# Design review of an antibody Fv against a putative acetyltransferase

The target was a putative acetyltransferase from Bacteroidota, possibly a single domain of the full protein. Its site spanned strands and loops, with a mix of aromatic, aliphatic and charged side chains.

Target sequence: MQGVIIQACTQIGKHCIVNTGASIDHECVIGDFVHISPKVTLCGNIHVGEGTWIGAGTVVIPGVKIGRWSIIGAGSVVDKDIPDGVLALGNRCRIIKSLE

Starting Fv: VH: QVQLQESGPGLVKPSETLSLTCTVSGGSISIGPYFWGWIRQPPGKGLEWIGSILYGAMTFYNPSLKSRVTISVDTSKNQFSLKMNSMTAADTAVYYCAREKIIYDKSGNKKLILYIDYWGQGTLVTVSS VL: QSALTQPPSVSGAPGQRVAISCTGSSANIGEYSSVHWYQQLPRTAPKLLIYGNNKRPSGVPDRFSGSQSGTSASLVITGLQPEDEADYFCQSTDYSKRQRVFGTGTKVTVL

Structure prediction before any mutation:
Amino acid sequence: MQGVIIQACTQIGKHCIVNTGASIDHECVIGDFVHISPKVTLCGNIHVGEGTWIGAGTVVIPGVKIGRWSIIGAGSVVDKDIPDGVLALGNRCRIIKSLE
Amino acid sequence: QVQLQESGPGLVKPSETLSLTCTVSGGSISIGPYFWGWIRQPPGKGLEWIGSILYGAMTFYNPSLKSRVTISVDTSKNQFSLKMNSMTAADTAVYYCAREKIIYDKSGNKKLILYIDYWGQGTLVTVSS
Amino acid sequence: QSALTQPPSVSGAPGQRVAISCTGSSANIGEYSSVHWYQQLPRTAPKLLIYGNNKRPSGVPDRFSGSQSGTSASLVITGLQPEDEADYFCQSTDYSKRQRVFGTGTKVTVL
């Protein structure tokens, strides 16, 4: 993907899409089947669980853990951990619905 | 009960842009975790996914069509739309709008399940000069 | 170009059992991707028949059942009825490409 920046000590799982202009900082751990949409910024020490989809232009604050199989809405600012299986969005990002 | 109804022109000239609208009743496009999608079926042939939008989150397109397709939402009218540029005779088909339900299945392998739970009635679009 | 493979047609007499196969690859049928089935009666829109490999929505008779094993899925119709004459499509998602993929379709003929 053009314009993608991935910093040192970051681990990215299998079958991920890291899309145009995304920036993944140091020491992130990205699970399998994660979709990182265009211009997403993952600040340092971010964990993203397998299967999670992160919408375009989202910024994730350092140290946040995002669960598995969740959907993060476009343009979100994620400043707290996100559990598995939810739709969350906004600035500041909040859980909108359980996907269960 | 949710209902989907396609509207738009039945005839499009070659090289022109198709514009279709799907009106959703019995539910809100901005509420709930649903993708809203377009699928087409050439006469006598199979189904082809065009693209799907989750309002406020993301849009996915069929890679073979991506360069000429745009899907958008108008929440004030509870509608979503398809624009497809550069139409050719090969684009003649019945066009369906659809709702895709998203379920996180905690049992078994803990995965997302995405399936179409409601289809529109379909509208035939013919590309002819 | 990605399509799930189905037989073009199957047939059976009323009361009999028919099975429709749906074959894909590890990218679109397997651990992370469930198979769904749609029934398309003549001159109508498709309608959900089976989702999540084997789940029936309300209103679908229990003579319809689905299963998935490996990179293949199957729809079984027992007690075949004249009204089951239709086209049947499987569908899954290629999770590496986030692409919805339909099967080639199977016409069920009731003899």

Residues were numbered sequentially along each chain. Every structure and every effect on binding came from computational prediction, and none was measured.

In the starting model, the heavy chain reached target residues including W53, W69, I71, A74, L99 and E100. The light chain lay over target H15, I17, F33 and H35, and also met both tryptophans. Each mutant was compared with the parent sequence, meaning the best design up to that point.

## Light-chain K97E

Light-chain K97, in CDR-L3, had no lasting contact with the target. What K97E did, basically, was leave predicted binding as it was. The glutamate only grazed target I17, and light-chain R98 lost its hydrogen bond to the backbone of target V34. The position was probably too peripheral for a charge reversal to matter, and the mutation was not kept.

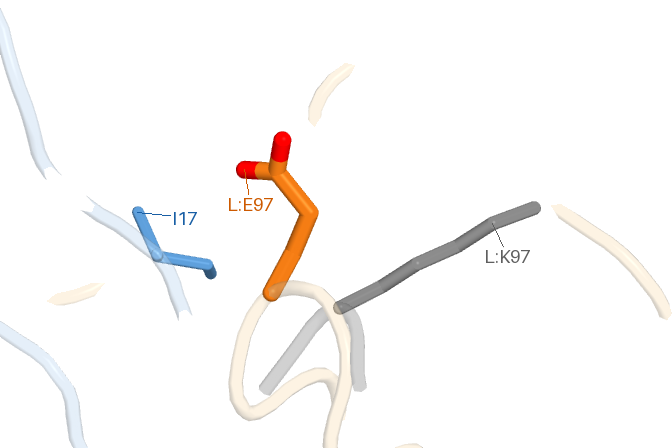
Light-chain K97E is shown near target I17, with the old side chain in gray, the new one in orange and the target in blue. These views use one predicted model apiece and draw its polar contacts as dashes; some don't hold up in repeat predictions, and the text doesn't count them.

## Heavy-chain L54E and I103H

Heavy-chain L54, in CDR-H2, rested against target I71, while I103, in CDR-H3, brushed target L99. Together, L54E and I103H appeared highly detrimental to predicted binding and were discarded. The mutant could not be placed reliably on the target, so its contacts were unknown. Burying a carboxylate against an isoleucine was a plausible cause, although the histidine could also have contributed.

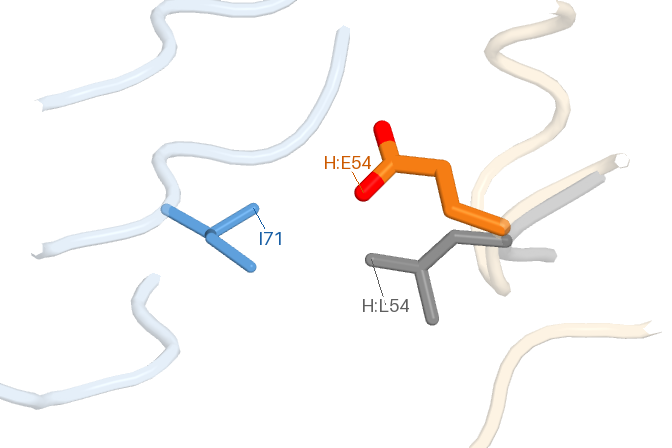
Heavy-chain L54E is shown beside target I71, with the mutant laid onto the pose of the parent sequence.

## Heavy-chain P33M

Heavy-chain P33, in CDR-H1, lay against target K97 and L99. The affinity prediction for P33M showed no real departure from the parent sequence, which was retained. Methionine still touched target K97 and gained a backbone hydrogen bond to it, but lost target L99. The gain and the loss may have cancelled.

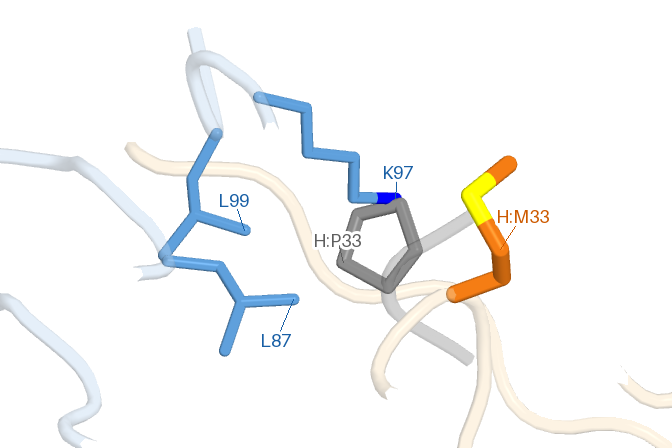
Heavy-chain P33M is shown with target L87, K97 and L99.

## Light-chain S96T and R98P

In CDR-L3, light-chain S96 touched target H15. Light-chain R98 lay against target I17 and H35 and hydrogen-bonded to the backbone of target F33 and V34. When the S96T and R98P mutant was assessed against the parent sequence, its predicted binding was judged better, and both mutations were carried forward.

The threonine touched target H15 and F33, while the proline exchanged the arginine's contacts for packing against target W53. Heavy-chain M58 also reached target I71, and heavy-chain K110 no longer sat near the like charge of target R68. Proline may have stiffened the loop while offering the tryptophan a nonpolar ring, but neither mutation could be credited separately.

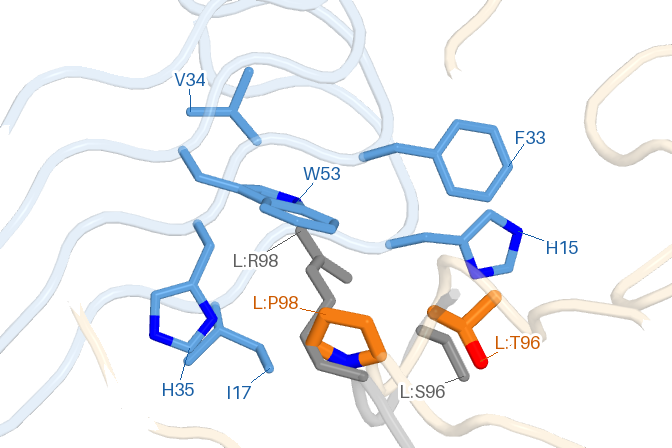
Light-chain S96T and R98P are shown with target H15, I17, F33, V34, H35 and W53.

## Heavy-chain F35V

Heavy-chain F35, in CDR-H1, sat against target W53. With F35V, modelled binding came out weaker than for the parent sequence, so phenylalanine stayed. Valine made no stable contact with the target. Heavy-chain M58, F60 and Y104 also lost touch with target I71, H35 and D84, respectively. Valine was probably too short to reach the tryptophan, and the missing ring may have supported the surrounding loops as well.

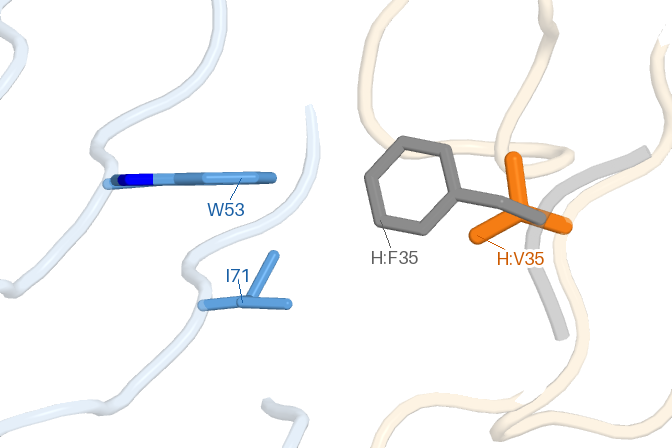
Heavy-chain F35V is shown with target W53 and I71.

## Light-chain Y95F

Light-chain Y95, in CDR-L3, nestled among target F33, W53 and W69. On this target, Y95F was computed to be a probable improvement, and it joined the parent sequence. Phenylalanine kept the same partners, so the contacts alone did not explain the gain. One reading was that this aromatic cluster suited a plain ring, since a hydroxyl is costly to bury without a hydrogen-bond partner.

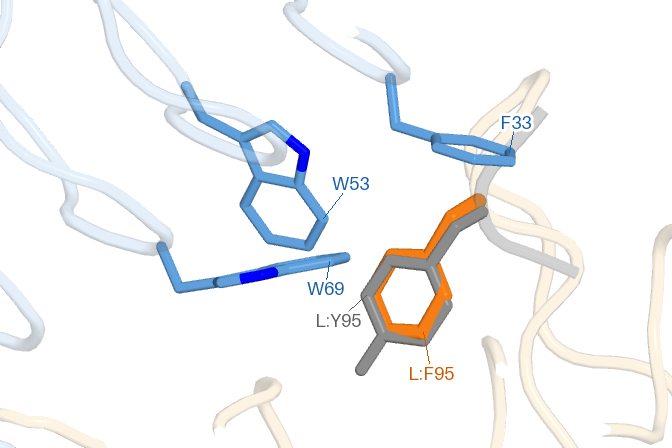
Light-chain Y95F is shown among target F33, W53 and W69.

## Light-chain Y32W and T96V

Light-chain Y32, in CDR-L1, touched target F33 at this stage, and light-chain T96 touched target H15 and F33. The basic effect of Y32W with T96V was to reduce predicted binding, and neither was kept. Tryptophan added a contact with target W69 and valine kept the threonine's partners, while heavy-chain P33 lost target L99. The larger ring may have shifted the Fv, or position 96 may have missed its hydroxyl.

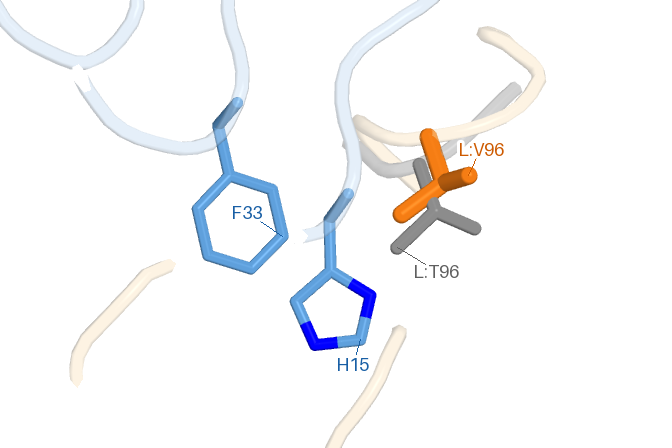
Light-chain T96V is shown with target H15 and F33.

## Heavy-chain A57S

Heavy-chain A57, in CDR-H2, skimmed target G55, A56, I71, G73 and A74. A57S appeared detrimental to binding in the model and was dropped. The serine made a backbone-to-backbone hydrogen bond with target A74, which did not account for the decline. Its hydroxyl may have had to shed water against this largely nonpolar surface without finding a partner of its own.

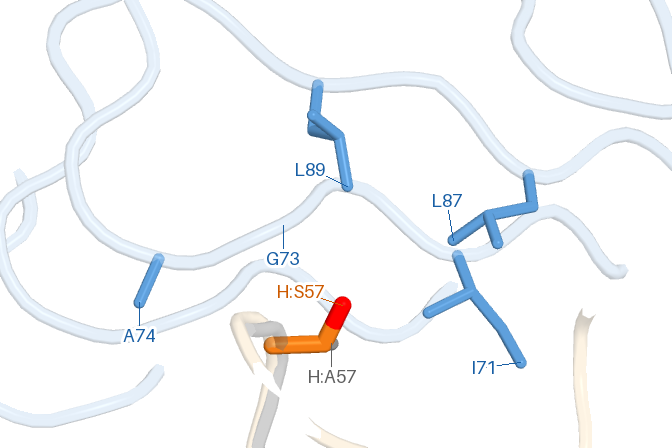
Heavy-chain A57S is shown with target I71, G73, A74, L87 and L89.

## Heavy-chain K111R

Heavy-chain K111, in CDR-H3, leaned on target W69 and sat close to the positive charge of target R68. Predicted affinity for K111R marked an improvement over the parent sequence, and the mutation was adopted. Arginine stayed against the tryptophan, but the close approach to target R68 disappeared. Since the charge was unchanged, the benefit probably came from its placement, or from the way a flat guanidinium group can lie on an indole ring.

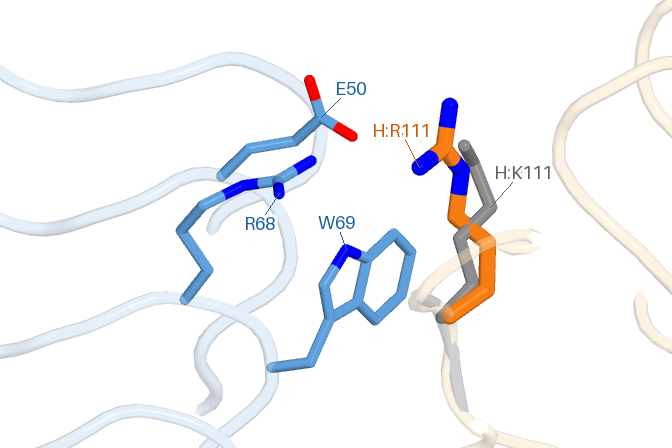
Heavy-chain K111R is shown with target E50, R68 and W69.

## Heavy-chain I103L and light-chain Y32W

Heavy-chain I103 made only glancing contact with target L99 and E100, and light-chain Y32 rested on target F33. Set against the parent sequence, the I103L and Y32W mutant was judged worse in predicted binding and was set aside. Leucine settled against target E100, while tryptophan touched only target F33. The contacts offered no clear cause. Both mutants containing Y32W had declined, which cast suspicion on the bulkier ring, though it was never tested alone.

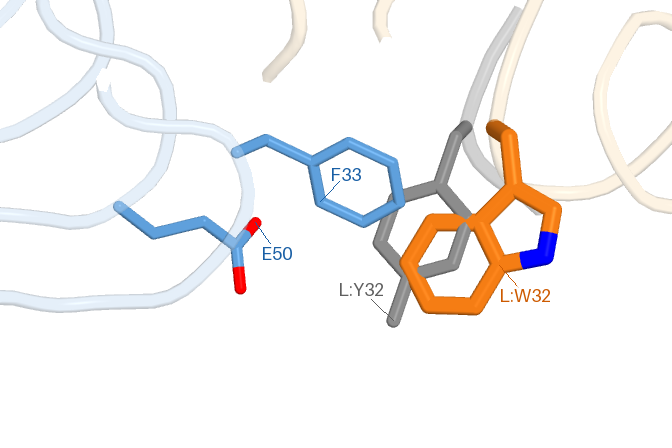
Light-chain Y32W is shown with target F33 and E50.

## Heavy-chain G56Y and Y104F

Heavy-chain G56, in CDR-H2, shared a backbone hydrogen bond with target A74. Heavy-chain Y104, in CDR-H3, contacted target W69, D84, G85, L99 and E100, and its backbone bonded to that of L99. With G56Y and Y104F, binding was predicted to come out weaker than for the parent sequence, which stayed in place.

All those contacts survived, leaving the loss unexplained. The CDR-H2 loop may have needed the backbone freedom of glycine, or the hydroxyl at position 104 may have suited the polar surroundings of target D84.

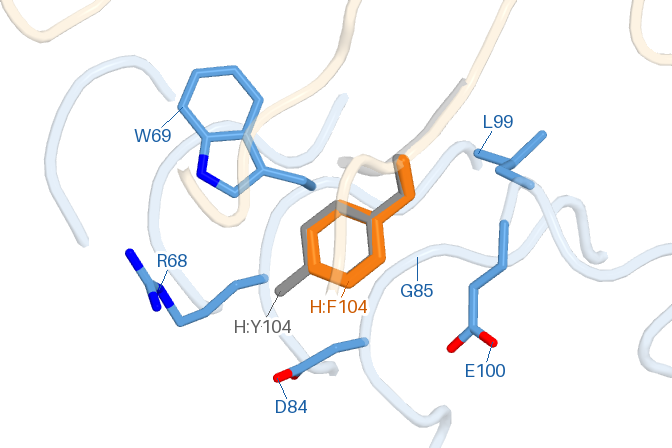
Heavy-chain Y104F is shown with target R68, W69, D84, G85, L99 and E100.

## Light-chain N28S and T96S

Light-chain N28, in CDR-L1, had no persistent target contact, while light-chain T96 lay against target H15 and F33. N28S with T96S, which restored the starting serine, was modelled as a probable improvement on this target. Both were carried forward.

Position 28 remained off the interface, the restored serine kept the threonine's partners, and heavy-chain L112 gained contact with target W53. A subtle reseating of the loops was possible, but could not be assigned to either mutation. The threonine's methyl group looked dispensable, hinting that light-chain R98P had mattered more in the earlier pair.

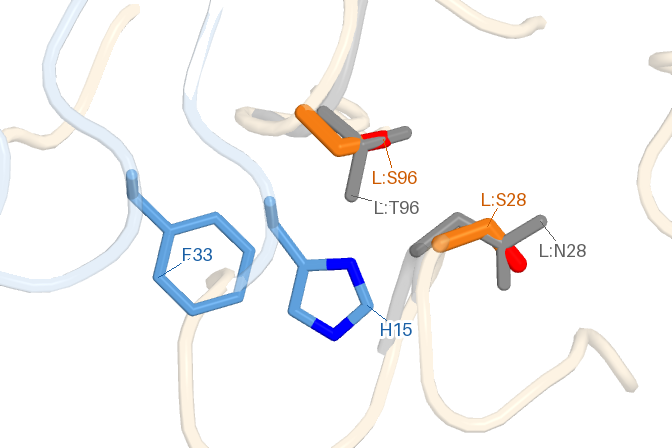
Light-chain N28S and T96S are shown with target H15 and F33.

## Heavy-chain F35V and L112I

Heavy-chain F35 touched target W53, and heavy-chain L112, in CDR-H3, bridged target W53 and W69. What F35V and L112I did, in essence, was sharply reduce predicted binding, and both were rejected. Valine again made no lasting contact, and isoleucine held only target W69. Heavy-chain L114 also lost target W53, while heavy-chain M58 and I102 lost target I71.

The hydrophobic center of the interface seemed to have loosened. The drop exceeded that of F35V alone, suggesting an added cost from isoleucine's branching near the backbone, although the parent sequence had changed in between.

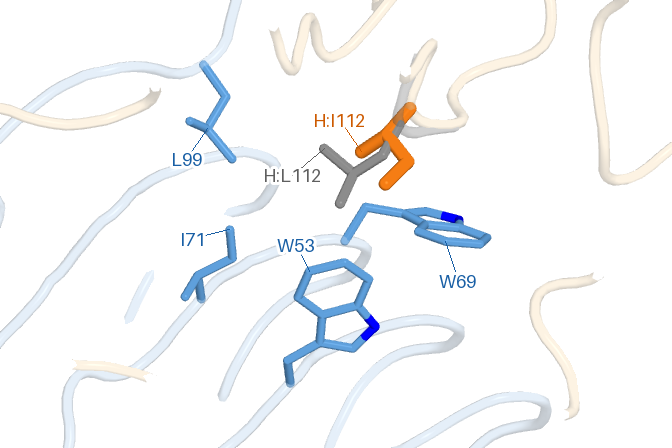
Heavy-chain L112I is shown with target W53, W69, I71 and L99.

## Heavy-chain R111M and light-chain Y32F

Heavy-chain R111 lay on target W69, and light-chain Y32 now touched target F33 and W69. R111M with Y32F appeared severely detrimental to computed binding, and the pair was not retained. Methionine still met target W69, while phenylalanine kept target F33 but traded W69 for E50. Losing a cation beside the tryptophan may have hurt, as may placing a ring with no hydroxyl beside a glutamate. The two effects could not be separated.

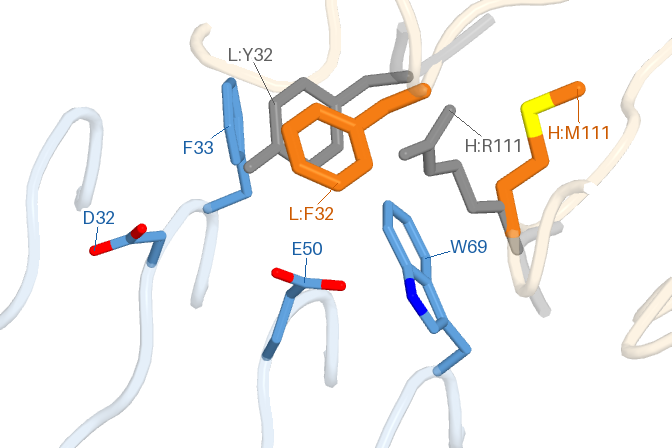
Heavy-chain R111M and light-chain Y32F are shown with target D32, F33, E50 and W69.

## Heavy-chain Y104L

Heavy-chain Y104 still spanned target W69, D84, G85, L99 and E100. The affinity expected for Y104L was a steep decline from the parent sequence, so tyrosine stayed. Leucine lost target D84 and G85 but kept the other contacts, including the backbone bond to target L99. A new backbone hydrogen bond between heavy-chain N109 and target R68 did not compensate. The position probably needed the reach and flat shape of an aromatic ring, consistent with phenylalanine having preserved the contacts that leucine lost.

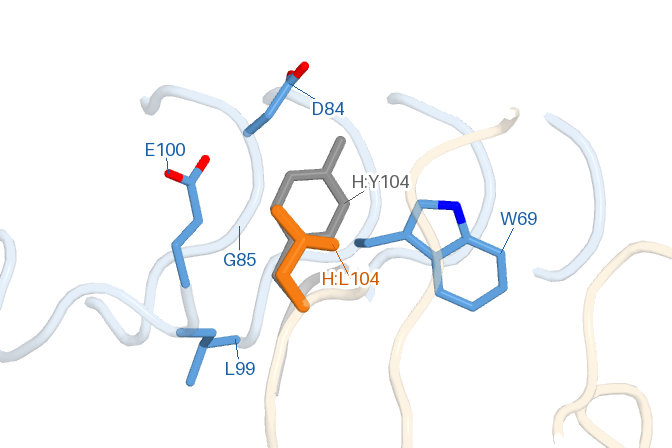
Heavy-chain Y104L is shown with target W69, D84, G85, L99 and E100.

## Heavy-chain K111R with light-chain N28S, Y95F and R98P

The best design overall differed from the start by these four mutations. It was predicted to bind far better than the starting Fv, and its interface was modelled with confidence.

Final Fv: VH: QVQLQESGPGLVKPSETLSLTCTVSGGSISIGPYFWGWIRQPPGKGLEWIGSILYGAMTFYNPSLKSRVTISVDTSKNQFSLKMNSMTAADTAVYYCAREKIIYDKSGNKRLILYIDYWGQGTLVTVSS VL: QSALTQPPSVSGAPGQRVAISCTGSSASIGEYSSVHWYQQLPRTAPKLLIYGNNKRPSGVPDRFSGSQSGTSASLVITGLQPEDEADYFCQSTDFSKPQRVFGTGTKVTVL

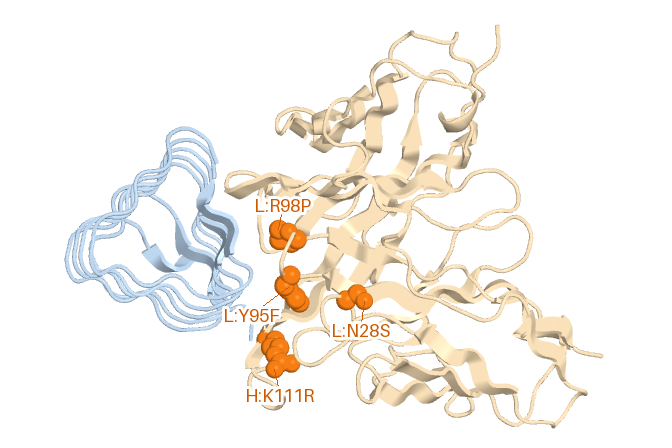
The whole final complex is shown with the target in pale blue, the Fv in pale orange and the side chains that differ from the start as orange spheres.

## What the predictions favored

The predictions favored close aromatic and aliphatic packing over target F33, W53, W69 and I71. Single mutations gave the firmest evidence, supporting phenylalanine at heavy-chain 35 against target W53, phenylalanine at light-chain 95 within the aromatic cluster, and arginine at heavy-chain 111 on target W69. They also supported tyrosine at heavy-chain 104, reaching target D84 and G85.

Paired mutations gave more tentative support to leucine at heavy-chain 54 and 112, glycine at heavy-chain 56, tyrosine at light-chain 32, proline at light-chain 98, and serine at light-chain 28 and 96. Backbone hydrogen bonds to target A74 and L99 were present in both the starting and final models, as was a salt bridge from heavy-chain K106 to target E100. Heavy-chain 33 and light-chain 97 each tolerated the one substitution tried.

The changes to avoid, by these predictions, were replacing the rings at heavy-chain 35 and 104 with smaller aliphatic side chains and adding a hydroxyl at heavy-chain 57. Less certainly, they included placing a charge against target I71, enlarging light-chain 32 to tryptophan, and removing the positive charge at heavy-chain 111.